Side-chain swaps in a minibinder against a bacterial transcriptional repressor

The target is a transcriptional repressor from Bacteria candidate phyla, or possibly one domain of it.

Target sequence: MKNTKFTQELRGIFAASAKPLTVADILGILRLKKLRPNKTTIYRQLEKMTRAKDLEHVHFESRGLGYEKAREHHHHLICNSCEKIEDLVIKDEQKMFDRLLGRKEFKAQEHHLEIFGLCMACSR

Starting minibinder sequence: NPGLDWARRVVETALDNQLSKDDAYDFISDALEAFVDAVLRRKRRGELTARQADRIIDRGRKYFFYLVDEAHKLYNRLFKRYKRLGLFR

Co-folded model of the target and the binder:
């Protein structure tokens, strides 16, 4: 079985999605496109894409393992109820991290920030 | 190796019950999902930090995909034998 068409479908799904997706989400989307790969085939391809740094893992509190398109300098707010993702823009983020590190003799090279909680609509 | 023994039993059970290769592999993926859920429950209970949970999940995920690869090889070998013996349609 060739994965070329399947790989292209997965890339399209993540290019169109503003939020991290679980395998269950991906199965639902593929079913609407009349494609029916098994769950393990999806996991294997997503792991290949993660090793290639096309995707990154997200660990949902209640939904388990998810995947999102890899992004440099991304900070996300993730609603645990509706799963909406909002980008968190940190103005002068280098200055903020310099303050957090303070006088530590440590040169930060990269970081990831994901905050899980409830959006205003779901917290009411 | 207990993980390989388990994976072997999954494949043999699937073939004995005339289940597809896809069905056999999904049992392993279901175990991965159950494992991840258990680790996250420990994190919610405060038994693990976020970093500890992430590391455990990452290591467990790699091991489960290793088991999937080994199960694939075994299924292919045993499937040929089952077909020759008339035990799988």

All structures and outcomes described here are computed predictions, with no binding measurements behind them.

Trial 1 applies D37→G in helix 2 of the binder, and binding to the target is expected to persist essentially unchanged. Neither the aspartate nor the glycine makes a lasting contact with the target. Binder L32 slips away from target Y43, and binder V68 from target T40, at no evident cost. The aspartate appears to contribute little, and the starting design is retained.

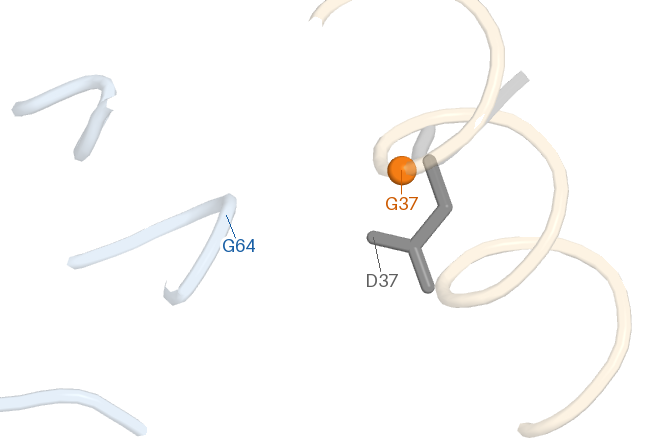
D37→G near target G64, with the old side chain in gray, the new one in orange and the target in blue. Each close-up shows one of several predicted models, with close polar atoms joined by dashes; a bond that most other predictions lack is treated as absent in the text.

Trial 2 makes the swap V68→T in helix 3, which keeps predicted affinity at about the starting level. The valine rests against target T40 and R44, whereas the similarly sized threonine forms a hydrogen bond to R44. The polar contact may roughly repay the lost nonpolar ones. The swap is not carried forward.

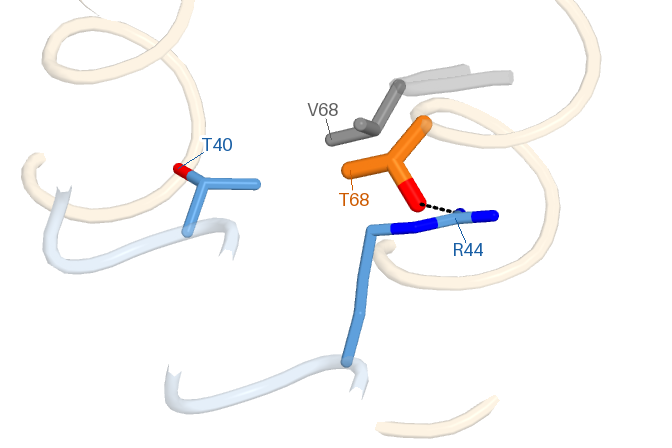
V68→T, shown with target T40 and R44.

In trial 3, D26→E in helix 2 weakens predicted binding. The aspartate accepts a hydrogen bond from the backbone of target K39, and with glutamate in its place the binder cannot be positioned reliably. The charge is the same, so the extra methylene is the likely cause: a backbone partner has little freedom to follow a displaced carboxylate. D26 stays.

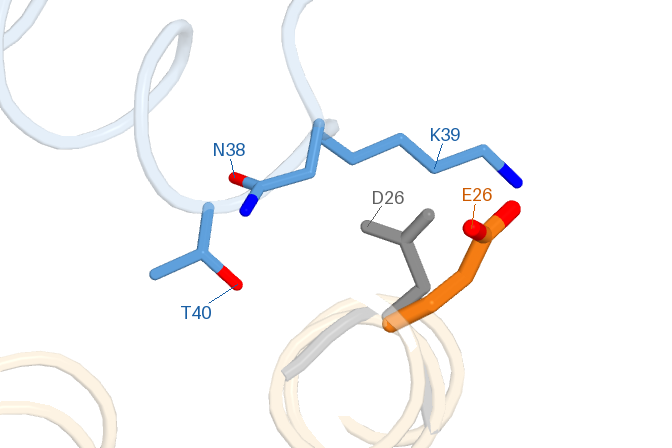
D26→E beside target N38, K39 and T40.

Trial 4 tests E33→Q in helix 2, and the computed outlook for binding is unfavorable. The glutamate lies against target K39 and Y43, forming a salt bridge with the lysine and a hydrogen bond with the tyrosine. The variant's placement is too uncertain for its contacts to be read. Glutamine has a similar shape and can still form hydrogen bonds, which suggests that the missing charge is responsible. The swap is dropped.

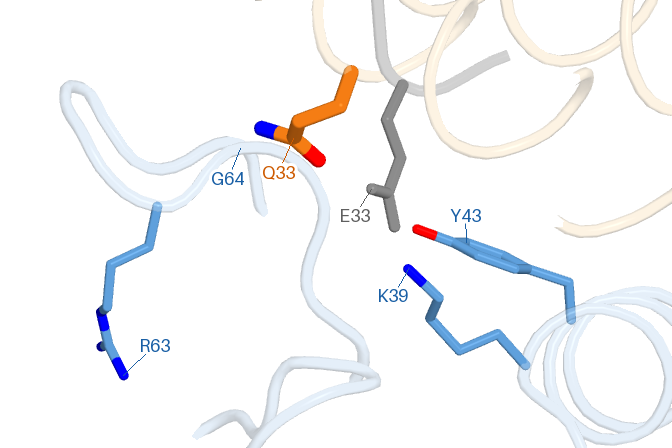
E33→Q with target K39, Y43, R63 and G64.

When F65→K is applied in helix 3 in trial 5, the hold on the target is expected to weaken. The phenyl ring sits against target Y43, R44 and E47, while the lysine variant has no dependable bound arrangement. Lysine could in principle pair with E47, but it gives up a broad nonpolar face and brings positive charge near target R44, either of which could account for the decline. F65 is retained.

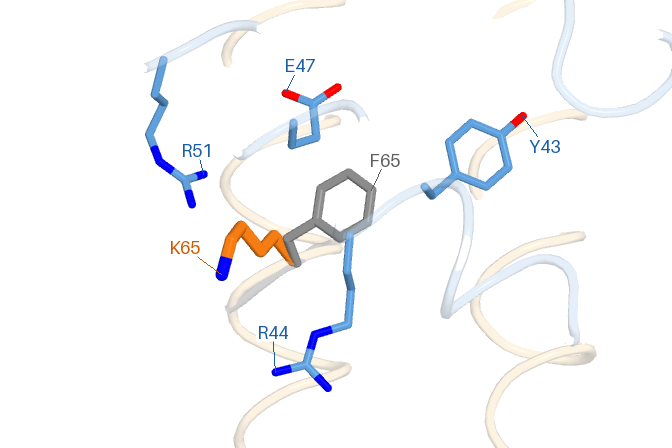
F65→K laid onto the earlier design's pose, with target Y43, R44, E47 and R51.

Trial 6 makes F65→W at the same position, which lowers predicted affinity relative to the starting design. The modelled complex is again uncertain, so it is unclear what becomes of the contacts with target Y43, R44 and E47. An aromatic ring alone seems insufficient, and the larger indole may not fit the space that phenylalanine occupies. The swap is set aside.

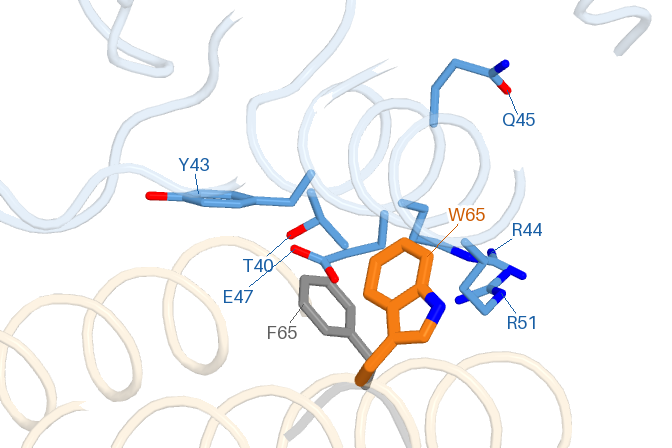
F65→W laid onto the earlier design's pose, with target T40, Y43, R44, Q45, E47 and R51.

In trial 7, K43→R in helix 2 leaves predicted binding about the same. Lysine and arginine each form a salt bridge with target E61, and this loop residue appears to accept either positive group. Binder S29 no longer presses against target T40, without apparent consequence. The starting sequence remains the best design so far.

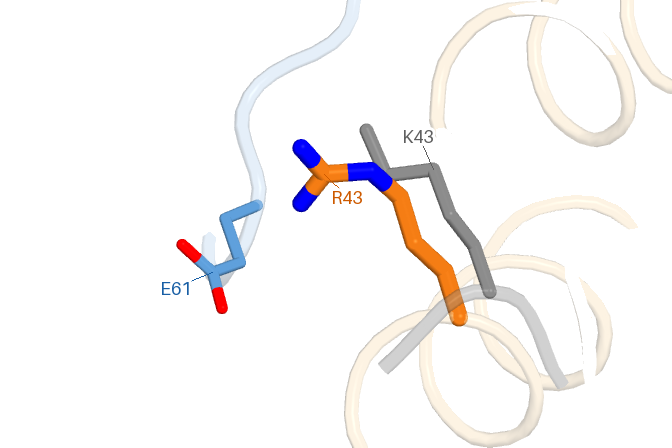
K43→R opposite target E61.

Trial 8 tests R61→K in helix 3, for which the prediction is weaker binding. The arginine forms a salt bridge with target E47 and a hydrogen bond with H57, and lies along both residues and target L65. No trustworthy placement emerges for the variant. Lysine preserves the charge, so the reach and broad hydrogen-bonding head of arginine probably matter at this site between a target helix and strand. R61 stays.

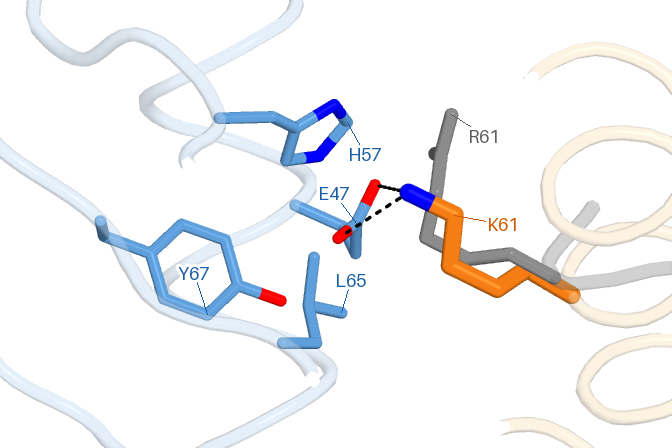
R61→K among target E47, H57, L65 and Y67.

When D37→L is applied in helix 2 in trial 9, binding is expected to strengthen. The aspartate has no stable partner, whereas the leucine grazes the target loop at E61, S62, R63 and G64. Binder S29 loses its close fit against target T40. Since removing the charge with glycine makes little difference, the gain plausibly comes from nonpolar surface beside the loop, although the contacts are faint. This variant becomes the best design so far.

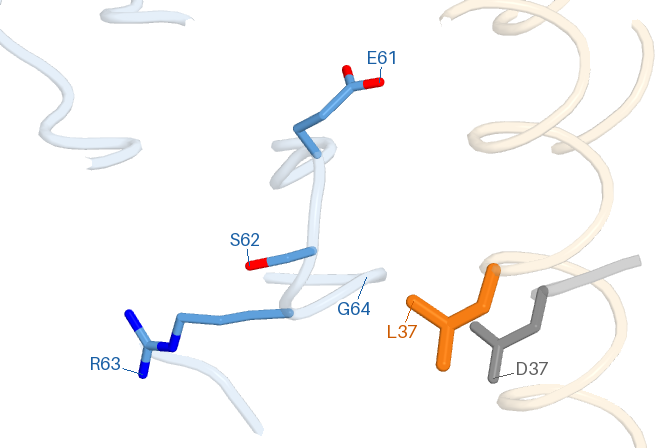
D37→L alongside target E61, S62, R63 and G64.

Trial 10 makes D69→E in helix 3, which keeps predicted affinity level with the best design so far. Both acids form a salt bridge with target R44, while a separate bridge, from binder R44 to target E61, is lost in the variant. The added length may be tolerated better than at binder position 26 because the partner here is a flexible side chain. The swap is not kept.

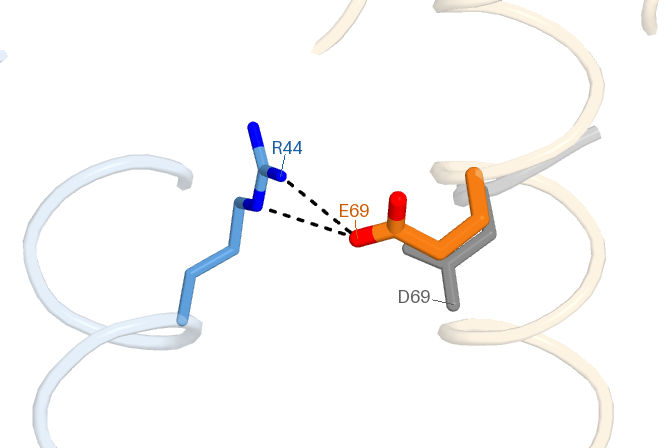
D69→E opposite target R44.

In trial 11, H72→E in helix 3 strengthens predicted binding. The histidine makes no persistent contact, and the glutamate just reaches target R44. The salt bridge from binder R44 to target E61 is lost here too. So light a contact explains the gain only in part, but charges attract at a distance, and another acid near binder D69 may suit the target arginine. E72 is carried forward with L37.

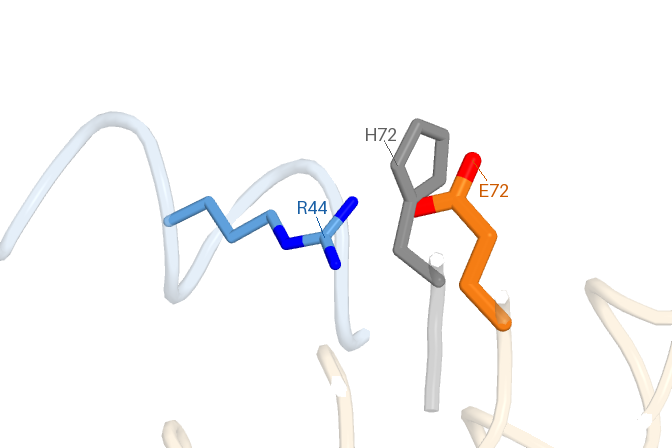
H72→E, shown with target R44.

Trial 12 tests Y25→L in helix 2, and the computed outlook for binding improves greatly. Tyrosine and leucine both lie against target T40 and form a hydrogen bond to it through their backbone, so the local contacts do not explain the difference. Elsewhere, binder D26 gains a backbone hydrogen bond to T40, and binder R61 gains contact with target L65. The smaller side chain may let the helices settle more closely onto the target. The best design so far now carries Y25→L/D37→L/H72→E.

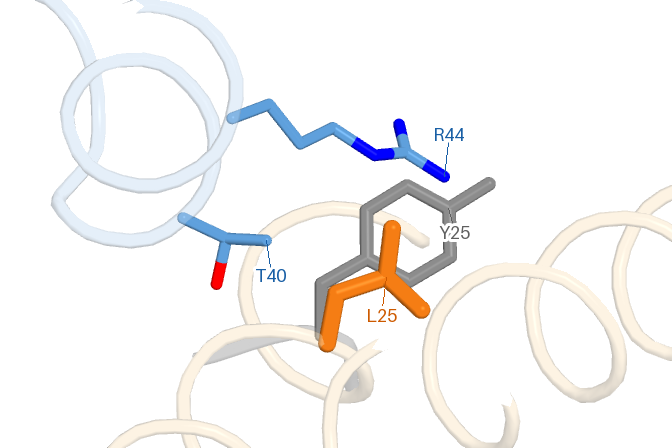
Y25→L near target T40 and R44.

When V36→W is applied in helix 2 in trial 13, binding is expected to weaken sharply. The valine fits against target G64 and L65, whereas the tryptophan meets target Y43 and L65. Binder L40 parts from G64, and binder R61 loses both its hydrogen bond to target H57 and its contact with L65. The bulky indole probably acts as a wedge, holding neighboring side chains off the target. V36 is retained.

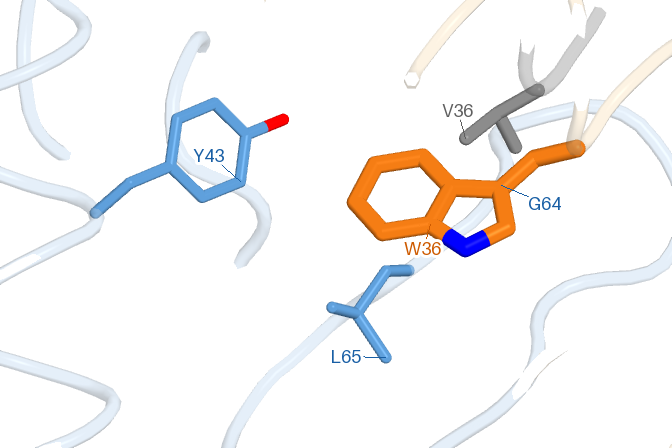
V36→W with target Y43, G64 and L65.

Trial 14 makes L32→G in helix 2, which puts predicted affinity far below that of the best design so far. The leucine only brushes target L65, and the glycine has no lasting contact. However, binder S29 also draws away from target K39 and Y43, and binder R61 loses its hydrogen bond to target H57. Glycine favors helices poorly and leaves a gap, so the leucine may serve mainly to hold the binding face in shape. The swap is dropped.

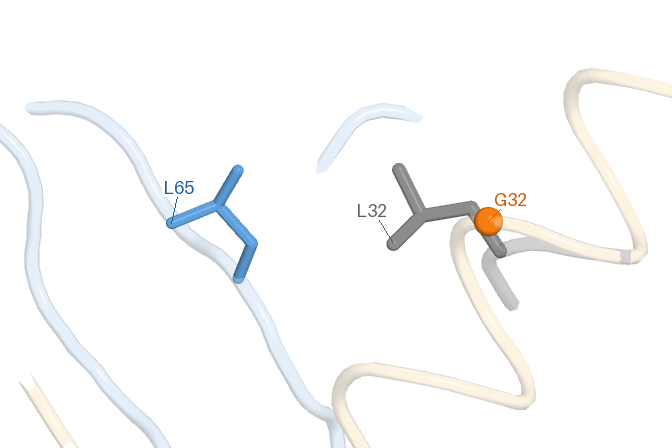
L32→G near target L65.

In trial 15, R61→L in helix 3 weakens predicted binding. Leucine touches target E47 and L65 but cannot reproduce the arginine's salt bridge to E47 or hydrogen bond to H57. Contacts along helix 2 also shift. Binder L25 leaves target T40, binder D26 trades a hydrogen bond to target N38 for one to the K39 backbone, and binder D22 and L32 gain contacts with target N38 and Y43, respectively. Together with the lysine variant, this suggests that neither charge nor nonpolar bulk alone replaces arginine, and R61 stays.

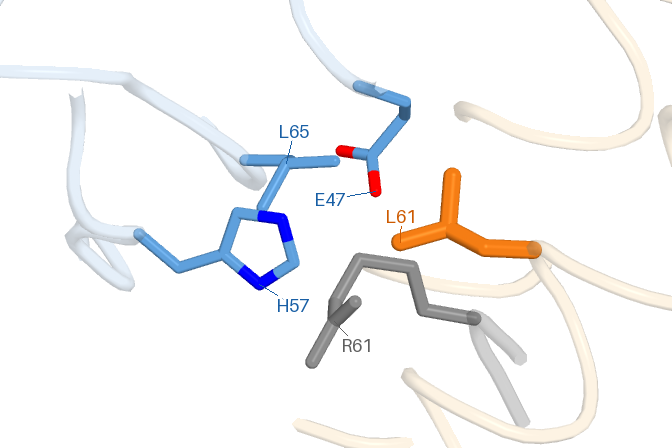
R61→L among target E47, H57 and L65.

Trial 16 tests F88→Y in a loop near the binder's C terminus, and the computed outlook for binding is neutral. Neither ring engages the target in any sustained way, so the added hydroxyl presumably has nothing to offer the interface. The swap is not carried forward.

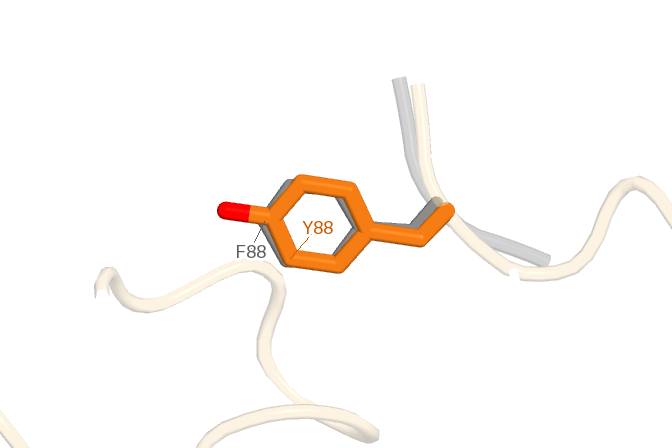
F88→Y, with the old binder laid onto the new pose and no target residue close enough to draw.

When F65→L is applied in helix 3 in trial 17, binding is expected to stay much as it is. In the best design so far, the phenylalanine contacts target Y43 and E47, and the leucine keeps only E47. Set beside the lysine and tryptophan variants, this suggests that the site suits a nonpolar side chain of moderate size, which need not be aromatic. F65 remains in place.

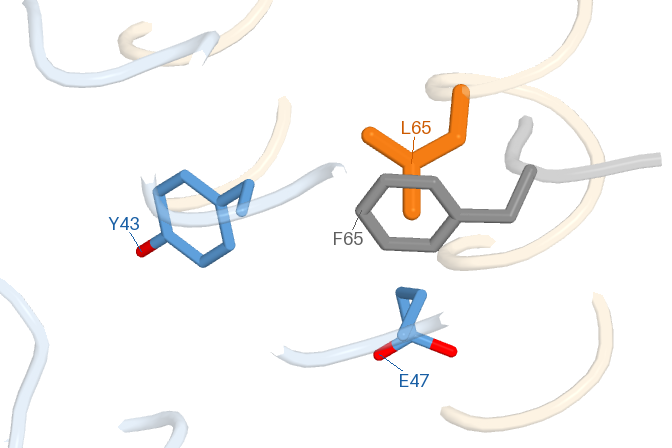
F65→L beside target Y43 and E47.

Trial 18 makes R44→H in helix 2 of the binder, which holds predicted affinity near that of the best design so far. The arginine leans against target E61, and the histidine does likewise while adding a hydrogen bond. That bond brings no clear benefit, perhaps because it only replaces one that the glutamate would make with water. The binder keeps R44.

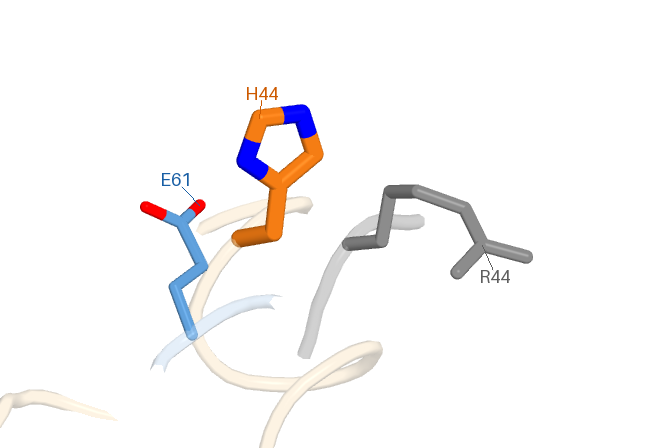
Binder R44→H opposite target E61.

In trial 19, D54→K in helix 3 leaves predicted binding essentially unchanged. The aspartate rests against target H59 and forms a hydrogen bond to it, while the lysine keeps the contact without the bond. Tolerance of a charge reversal suggests that neither the charge nor the hydrogen bond contributes much here. The swap is not kept.

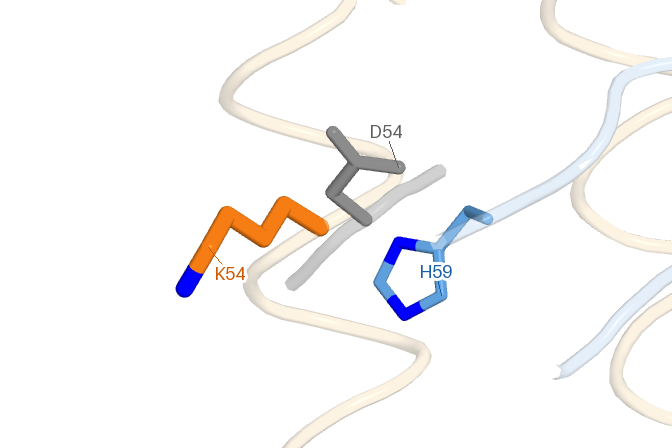
D54→K next to target H59.

The best design overall is that of trial 12, which carries Y25→L/D37→L/H72→E and is predicted to bind far better than the starting design. Its interface is modelled with confidence, and in that complex binder L37 rests against target R63 and binder E72 forms a salt bridge with target R44.

Final minibinder sequence: NPGLDWARRVVETALDNQLSKDDALDFISDALEAFVLAVLRRKRRGELTARQADRIIDRGRKYFFYLVDEAEKLYNRLFKRYKRLGLFR

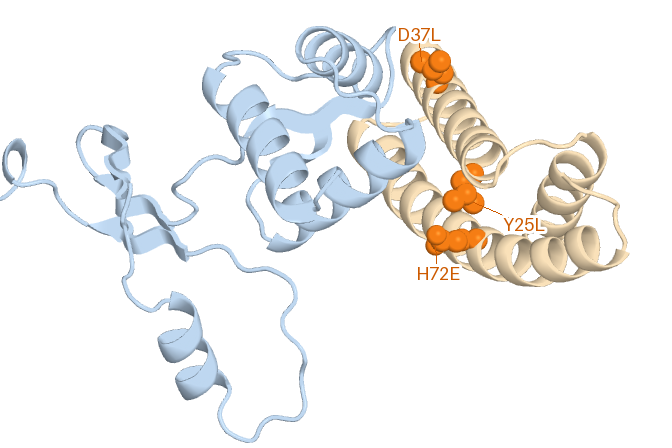
The whole final complex, with the target in pale blue, the binder in pale orange and the side chains that differ from the start as orange spheres.

Against this target, the predictions favor a pair of helices that combine precisely placed charges with nonpolar side chains of modest size. Facing target N38, K39, T40 and Y43, helix 2 does best with the short acid D26 and the charged E33, accompanied by S29 and D30, which make contacts but are not varied. On helix 3, arginine is preferred at position 61, where it spans target E47, H57 and L65. Acids at binder positions 69 and 72 suit target R44, with either aspartate or glutamate serving at 69.

Among the binder's nonpolar positions, the predictions favor leucine at 25 against target T40, leucine at 37 beside the target loop from E61 to G64, a compact valine at 36, a supporting leucine at 32, and phenylalanine or leucine at 65. Binder positions 43, 44, 54, 68 and 88 tolerate the swaps tried. The changes most strongly disfavored are tryptophan at 36, glycine at 32 and a return to tyrosine at 25. Lengthening D26, neutralizing E33, replacing R61 with lysine or leucine, and placing lysine or tryptophan at binder position 65 are also predicted to weaken binding.